# Antibody Fv edits at a loop-rich site on a cupin domain

The target is a cupin type-2 domain-containing protein, a member of a family known for its small β-barrel fold. The site lies almost entirely on loops, where aromatic and aliphatic side chains sit among exposed backbone groups and acidic residues.

Target sequence: MSSHPFAESFDLEAAFVDVSDYWSPKVVAQVNDQYVKVAKVRGQFVWHDHEHEDELFFVVRGHLKIEYEGGRVVDLPAGSMHVVPRGTLHNPVADDECWIVLIEPVQTKHTGHVESPSTRTIEEQLRGSL

Starting Fv: VH: QVQLVQSGAEVKKPGASVKVSCKAFGYTFTGYHIHWVRQAPGQGLEWVGWISNSSGRTNYAQKFQGRVTMTRDTSISTAYMELSRLRSDDTAVYYCARQVPGPGSLDIWGQGTMVTVSS VL: DIQMTQSPSSVSASVGDRVTIACRASESVTKNVNWYQQRPGKAPQLLIYAADELESGVPSRFSGSGSGTDFTLTINSLQPEDFATYYCQQTKGPRLTFGGGTKLEIK

Predicted complex (target, then binder):
């Protein structure tokens, strides 16, 4: 097996098959200091910001809205991307099930993330665990 | 099973500070925000603020800016609210509550901590 | 911040009655309204989320309705344990706000 956990290619939509919880990102790749995560989302999340991290949203399936303070809303249909700047209070919303890719620095802390055996395995591989 | 357990009642003099704890059981603490809500005797619910247990970021109601500090210790699944320069109208029961991502509702509440401020 | 105006402030009713409590938001909150029950001396408990979704374990005699600015909580066939204070709350904005509460008393 390759020592790099992301050396083999994968089908993007297949990466969502074992995503069972909404708002629970799963790491599927790492490029330098950036994680590539997938998530299924539905409904309103929570208002939050990331003090030191920009966050890219890419919509694979469905329609995402990102609400900002003051009433600004960014609409993201499938195929759209948007970067939420660091330190900016926002709330992602999806009226129906939406599949997203997130790209953000490895240290980014997420509300809604639930640790799983899969996640631990990836982190162990990245730390060089034998 | 899922519950929030708060520290015991406090009696304080005006000008002092109080720090209330809220320990989480039965769920992944860092997956949620904790909100603090207070209720003065005979009064309604008043939102104080929230903390992200994952990042430590906070958002406070304007009336508490400069007097409230919310923190958490993820190693013991515990959130804290500290209120300084106490005055008699800070006498209230202080609740912590978990916010559910998605619906955004406060689905689990602590039992409340009575804080009494009297001269 | 979004203001929530709740009415009436109190209501007297008898066991078996049907009671409706209203809540109005100062601007549209879509369906982002929750309802809480607070019995005397107890912490609030979630009843309804997303305006009309019943929280697990809540009796079916409770129902919620509304979208936009106008919301209602309805209790059908009141039981002795339903005499409590009820609060609406919006979650549309980043800072939560509660209605002023409705105290439901025994007639």
């Amino acid at each position: 097996m390759s020592s790099h956990p992301f050396a083999e290619s994968f089908d993007l939509e297949a990466a969502f098959v074992d995503v069972s919880d909404y708002w629970s990102p799963k790491v599927v790749a790492q490029v330098n200091d950036q994680y590539v995560k997938v998530a299924k989302v539905r409904g309103q999340f929570v208002w939050h910001d990331h003090e030191h991290e920009d966050e890219l949203f890419f919509v694979v399936r469905g329609h995402l809205k990102i609400e900002y303070e003051g009433g600004r809303v960014v609409d993201l249909p499938a195929g759209s991307m948007h970067v939420v700047p660091r330190g900016t209070l926002h709330n992602p919303v999806a009226d129906d099930e939406c599949w997203i890719v997130l790209i953000e620095p490895v240290q980014t802390k997420h509300t809604g993330h639930v640790e799983s055996p899969s996640t631990r395995t990836i982190e162990e591989q990245l730390r060089g665990s034998l | 099973q899922v519950q929030l357990v708060q520290s015991g009642a406090e009696v304080k003099k005006p000008g002092a500070s109080v720090k209330v704890s809220c320990k989480a059981f039965g769920y992944t603490f860092t997956g949620y925000h904790i909100h603090w809500v207070r209720q003065a005797p005979g009064q309604g619910l008043e939102w104080v603020g929230w903390i992200s247990n994952s990042s430590g970021r906070t958002n406070y109601a304007q009336k508490f800016q400069g007097r409230v500090t919310m923190t958490r210790d993820t190693s013991i699944s515990t959130a804290y609210m500290e209120l300084s320069r106490l005055r008699s109208d800070d006498t209230a029961v202080y609740y912590c509550a978990r916010q559910v991502p998605g619906p955004g509702s406060l689905d689990i509440w602590g039992q409340g901590t009575m804080v009494t401020v009297s001269s | 911040d979004i203001q929530m105006t709740q009415s009436p402030s109190s209501v007297s009713a008898s066991v078996g009655d049907r009671v409706t409590i209203a809540c109005r938001a100062s601007e549209s909150v879509t369906k982002n309204v929750n309802w809480y029950q607070q019995r005397p001396g107890k912490a609030p408990q979630l009843l309804i989320y997303a305006a009309d979704e019943l929280e697990s374990g809540v009796p079916s005699r409770f129902s919620g309705s509304g979208s936009g600015t106008d919301f209602t909580l309805t209790i059908n066939s009141l039981q002795p344990e339903d005499f409590a204070t009820y609060y609406c709350q919006q979650t549309k904005g980043p800072r939560l706000t509660f209605g002023g509460g409705t105290k439901l008393e025994i007639k």

Nothing here comes from experiment: the structures are modelled, and every verdict on binding is computed. Binder residues are marked VH or VL, and residues without a prefix belong to the target. Numbering runs sequentially along each chain and follows no antibody scheme. Each mutant is made from, and compared with, the incumbent, meaning the best design so far.

## Contacts along the target's Q44–W47 segment

The first mutant carries VH H33Y in CDR-H1, where the histidine rests against V46 and hydrogen-bonds to the backbone of W47. Predicted binding is essentially unchanged, and the starting design remains the incumbent. Tyrosine reproduces both contacts, which suggests that either polar aromatic ring can serve here.

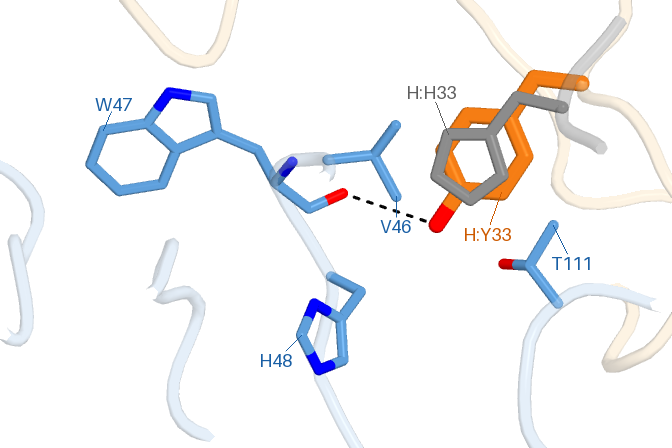
VH H33Y beside target V46, W47, H48 and T111, with the old side chain in gray, the new one in orange and target residues in blue. In every panel, a dashed line is a polar contact in that particular model; only those that persist from model to model count as bonds in the text.

VL K92N replaces a CDR-L3 lysine that forms a salt bridge with E67 and uses its backbone to hydrogen-bond to W47. Predicted affinity falls, so the lysine stays. The model cannot place this mutant reliably, leaving its contacts unknown. A short, neutral asparagine cannot supply the ion pair with E67, which is a plausible cause.

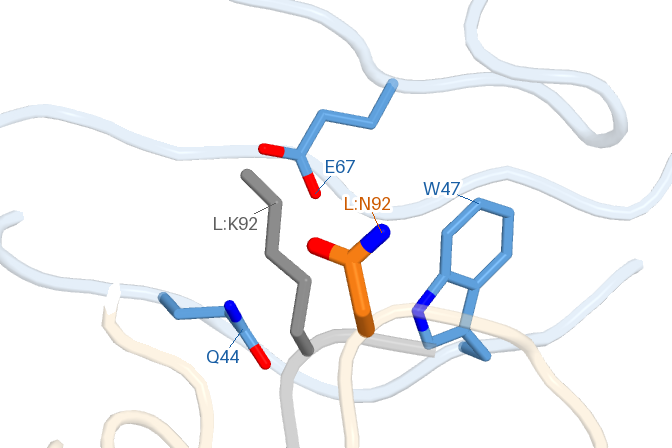
VL K92N with target Q44, W47 and E67.

The next mutant combines VH Q99I in CDR-H3 with VL N32L in CDR-L1. The glutamine lies against V46, and the asparagine hydrogen-bonds to Q44. The pair is predicted to be tolerated, with no clear gain, and is not kept. VH I99 only grazes V46, VL L32 leans on Q44, and VH H33 loses its bond to the W47 backbone. New packing may offset the lost contacts, but the two edits cannot be judged separately.

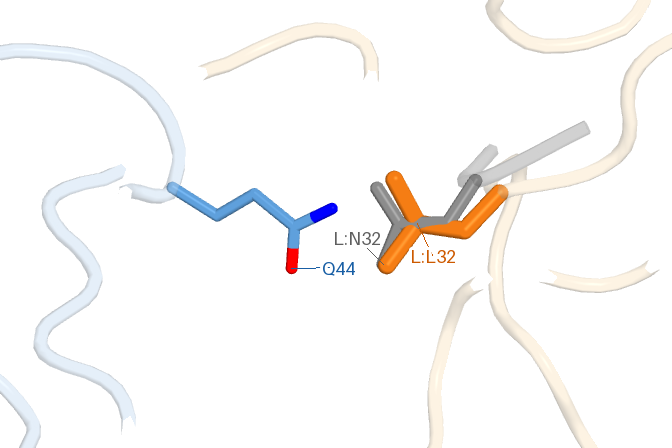
VL N32L next to target Q44.

VH G102D puts a side chain on a CDR-H3 glycine that makes a main-chain hydrogen bond with the Q44 backbone. Predicted binding is greatly reduced, and glycine is retained. No dependable model of the complex emerges. Backbone pairing brings the two chains very close, so there is probably little room for a side chain, especially a charged one.

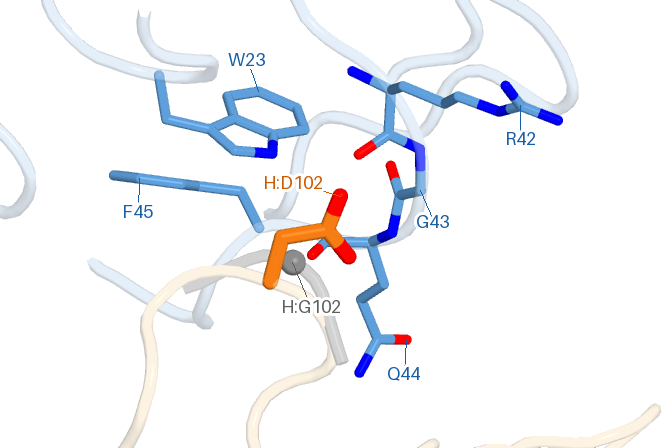
VH G102D, laid onto the incumbent's pose, with target W23, R42, G43, Q44 and F45.

## CDR-H1 at G112 and the light chain at Q44

VH G31D and VL T91N come together in one mutant. The glycine pairs backbone to backbone with G112, while the threonine's main chain bonds to Q44. Predicted affinity rises, and both edits enter the incumbent. VH D31 keeps the hydrogen bond and also presses against G112, whereas VL N91 has only glancing contact with Q44 and W47. The extra packing may help, though neither edit is tested alone.

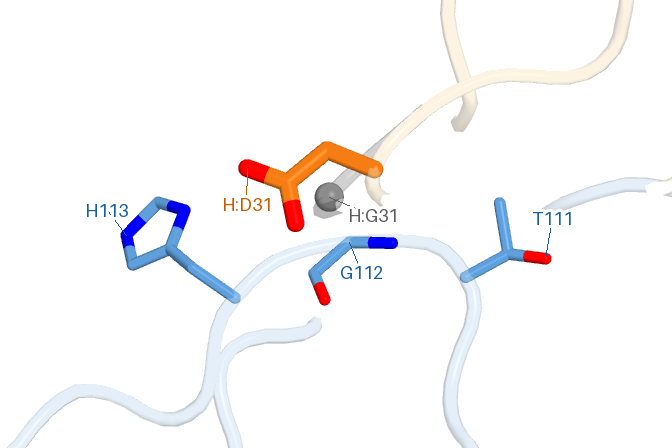
VH G31D alongside target T111, G112 and H113.

VL N91Y exchanges that asparagine, lightly in touch with Q44 and W47, for a large aromatic residue. The edit is expected to reduce affinity and is dropped. Tyrosine lies against Q44 and bonds to it through the main chain. VH R57 also gains a hydrogen bond to the G87 backbone, and VH P101 gains contact with G112. These added contacts do not explain the result.

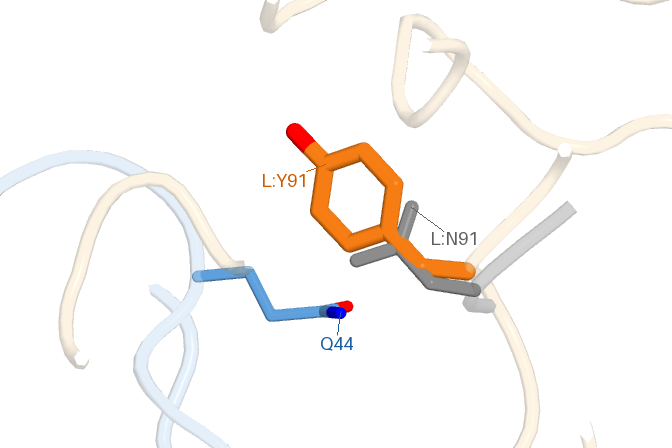
VL N91Y with target Q44.

In CDR-L1, VL N32W replaces the asparagine that hydrogen-bonds to Q44. Predicted binding is improved, making this mutant the incumbent. The indole covers both G43 and Q44. Elsewhere, VL N91 gains a backbone hydrogen bond to Q44, VH R57 meets L89, and the salt bridge from VL R95 to E69 disappears. Glycine leaves the target's backbone exposed, which probably suits a broad, flat ring. The leucine tried earlier, alongside another edit, reaches only Q44.

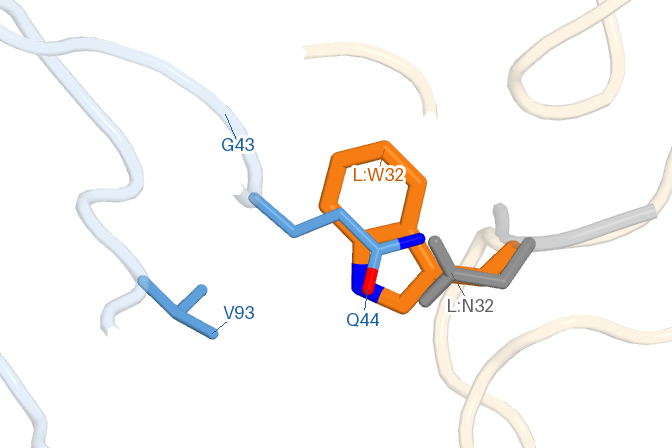
VL N32W near target G43, Q44 and V93.

VH D31N removes the charge from the aspartate that touches G112 and pairs with its backbone. Predicted affinity holds about level, and aspartate stays. Asparagine preserves both interactions, so the negative charge appears unimportant here.

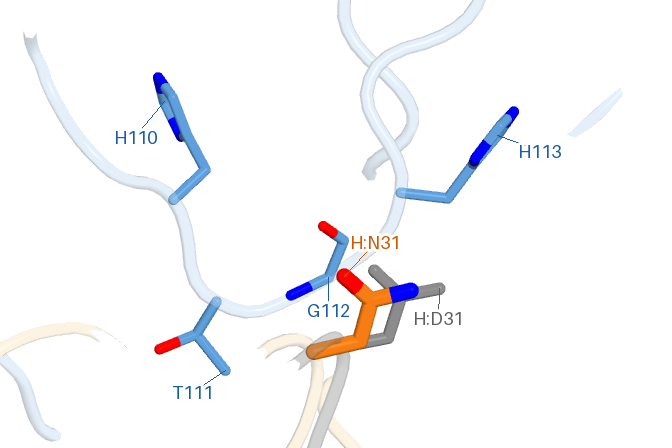
VH D31N with target H110, T111, G112 and H113.

## Heavy-chain loops around D49–E53, F45 and G112

One mutant pairs VH S55E in CDR-H2 with VH G104P in CDR-H3. Both old residues make only faint contact, the serine with D49 and K109 and the glycine with F45 and V46. The combination is predicted to be advantageous, and both edits carry forward.

VH E55 lies along H50 and K109 and hydrogen-bonds to H50 and the E51 backbone, although it approaches the like charge of E53. VH P104 settles against Q44, F45 and V46. Their neighbours rearrange as well: VH R57 leaves L89 for packing and a salt bridge with E51, and VH P101 takes over the V46 contact from VH H33 and VH Q99. Glutamate's longer reach may help, as may a proline that fills space and stiffens the loop, but the credit cannot be divided.

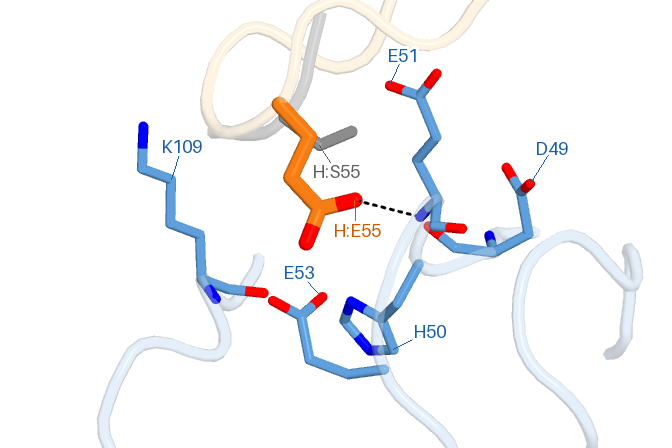
VH S55E among target D49, H50, E51, E53 and K109.

VH D31Q puts a longer, neutral side chain where aspartate contacts G112 and shares a backbone hydrogen bond with it. With predicted binding much the same, the incumbent stands. Glutamine keeps those contacts and extends to H113, to no evident benefit. Since aspartate, asparagine and glutamine fare alike, the interactions they share probably matter more than length or charge.

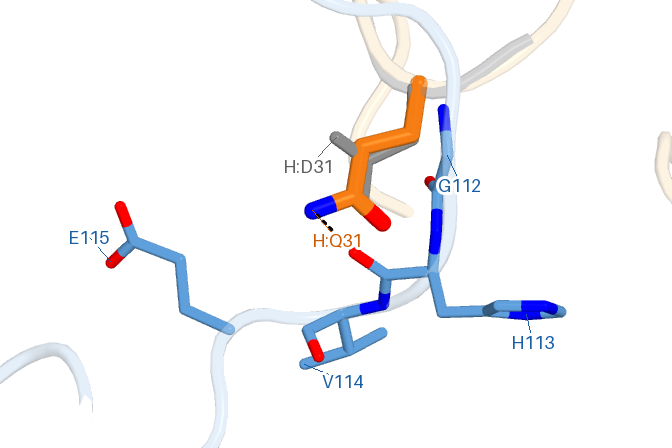
VH D31Q beside target G112, H113, V114 and E115.

## The surface around W47 and L89

VL P94I alters a CDR-L3 proline that sits against W47 and L89. This edit is expected to enhance affinity, and it joins the incumbent. Isoleucine retains both contacts and adds E69, while VH R57 returns to L89 and bonds to the G87 backbone. In exchange, VH D31 stops packing against G112, and VH E55 loses its H50 hydrogen bond and K109 contact while nearing the negative charge of E51. A branched aliphatic side chain may cover this hydrophobic patch well enough to outweigh those costs.

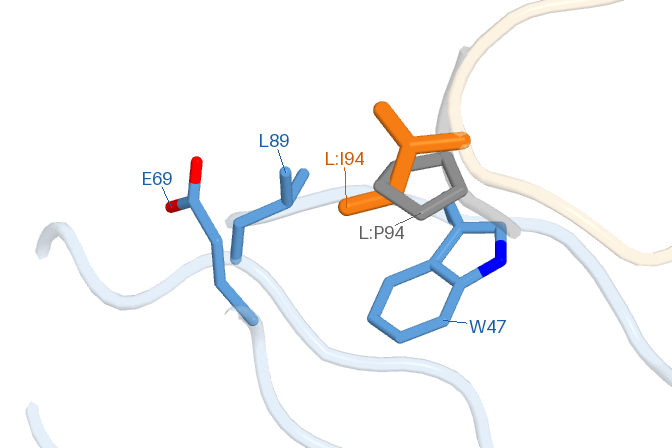
VL P94I with target W47, E69 and L89.

Next door, VL G93H replaces a glycine that only brushes W47 in the incumbent. Predicted affinity falls sharply, and the edit is discarded. Histidine gets no closer hold on W47, while VH W50 loses its contact with W47 and VL I94 parts from L89. The glycine probably permits a loop shape or close approach on which the surrounding hydrophobic contacts depend.

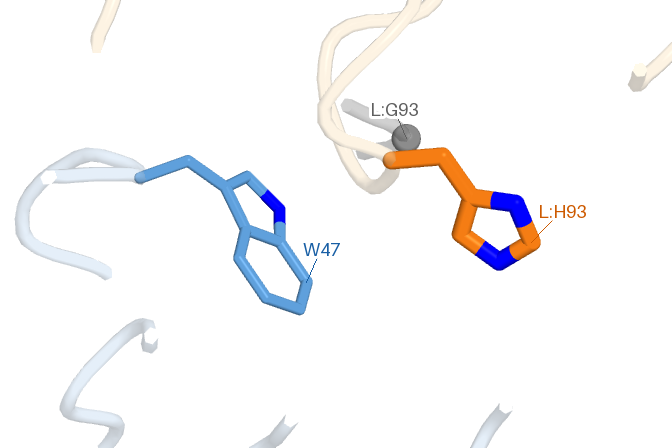
VL G93H next to target W47.

VH P104Y swaps the CDR-H3 proline, now resting on Q44, for tyrosine. The edit is predicted to be severely damaging, so proline remains. Tyrosine contacts Q44 and V46, and a few interactions return: VH D31 with G112, VH H33 with V46, and the hydrogen bond from VH E55 to H50. However, VH S54 loses contact with K109, and VH E55 loses both its packing on H50 and its bond to the E51 backbone. Extra bulk or lost rigidity may shift how the heavy chain sits, though the contacts alone do not explain so large an effect.

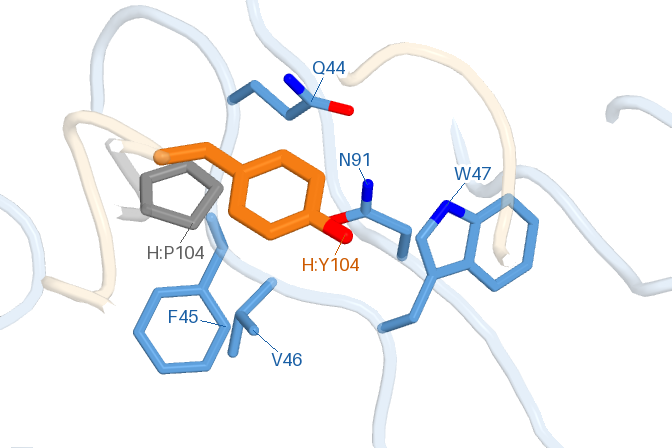
VH P104Y with target Q44, F45, V46, W47 and N91.

VH H33A trims away the imidazole that hydrogen-bonds to the W47 backbone. Predicted binding is reduced, and histidine is kept. Alanine makes no lasting contact with the target. VH W50 also comes off W47, and VH R57 trades G87 and L89 for E51. The ring may support its neighbours as well as supply a hydrogen bond, which would fit the earlier tolerance of tyrosine.

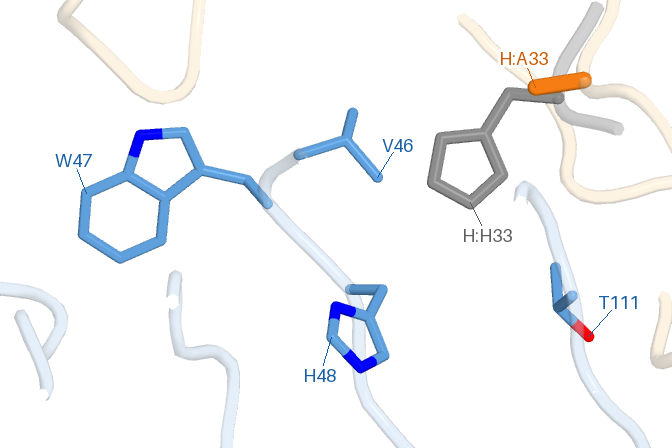
VH H33A beside target V46, W47, H48 and T111.

VH H33N and VH S54T together change the histidine bonded to the W47 backbone and the serine lying against K109. Predicted affinity falls, and neither edit is adopted. VH T54 maintains the K109 contact, but VH N33 merely skims V46, W47 and T111 and lacks the hydrogen bond. Asparagine may be too small to stand in for the ring, although a cost from threonine cannot be excluded.

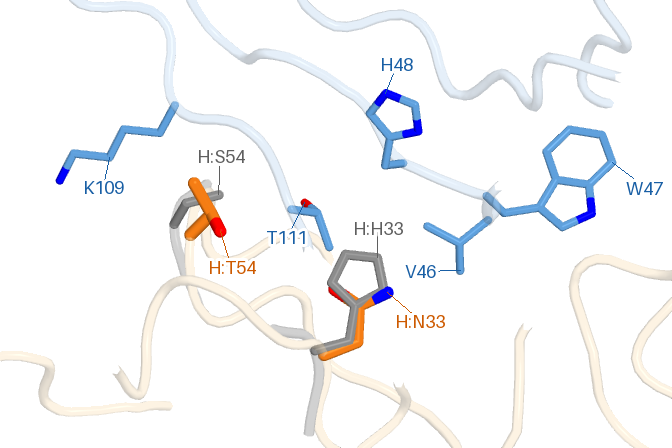
VH H33N and VH S54T with target V46, W47, H48, K109 and T111.

## The whole interface

The best design overall carries VH G31D, VH S55E, VH G104P, VL N32W, VL T91N and VL P94I. Its predicted binding is greatly improved over the start, and its interface is modelled with confidence.

Final Fv: VH: QVQLVQSGAEVKKPGASVKVSCKAFGYTFTDYHIHWVRQAPGQGLEWVGWISNSEGRTNYAQKFQGRVTMTRDTSISTAYMELSRLRSDDTAVYYCARQVPGPPSLDIWGQGTMVTVSS VL: DIQMTQSPSSVSASVGDRVTIACRASESVTKWVNWYQQRPGKAPQLLIYAADELESGVPSRFSGSGSGTDFTLTINSLQPEDFATYYCQQNKGIRLTFGGGTKLEIK

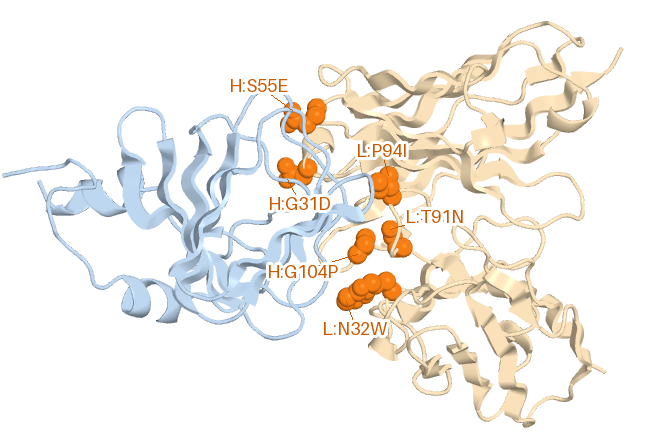
The whole final complex, with the target in pale blue, the binder in pale orange and side chains that differ from the start as orange spheres.

The predictions favor a binder that follows the target's backbone from G43 to W47 closely and covers the hydrophobic surface beside it. That means a broad aromatic residue at VL 32 over G43 and Q44, and a branched aliphatic one at VL 94 joining VH W50 on W47 and L89. VH 33 does best with a ring that can hydrogen-bond to the W47 backbone, either histidine or tyrosine.

Around this core, the favored design meets the target's acids with VL K92 at E67 and VH R57 at D49. Glutamate at VH 55 and proline at VH 104 are supported as a pair. VH 31 binds G112 through its backbone and accepts aspartate, asparagine or glutamine.

The predictions argue against removing the charge at VL 92, shrinking VH 33, or placing tyrosine at VL 91. The largest predicted losses come from adding bulk at VH G102, VL G93 and VH P104, so these compact loop residues are best preserved even where their own contacts look modest.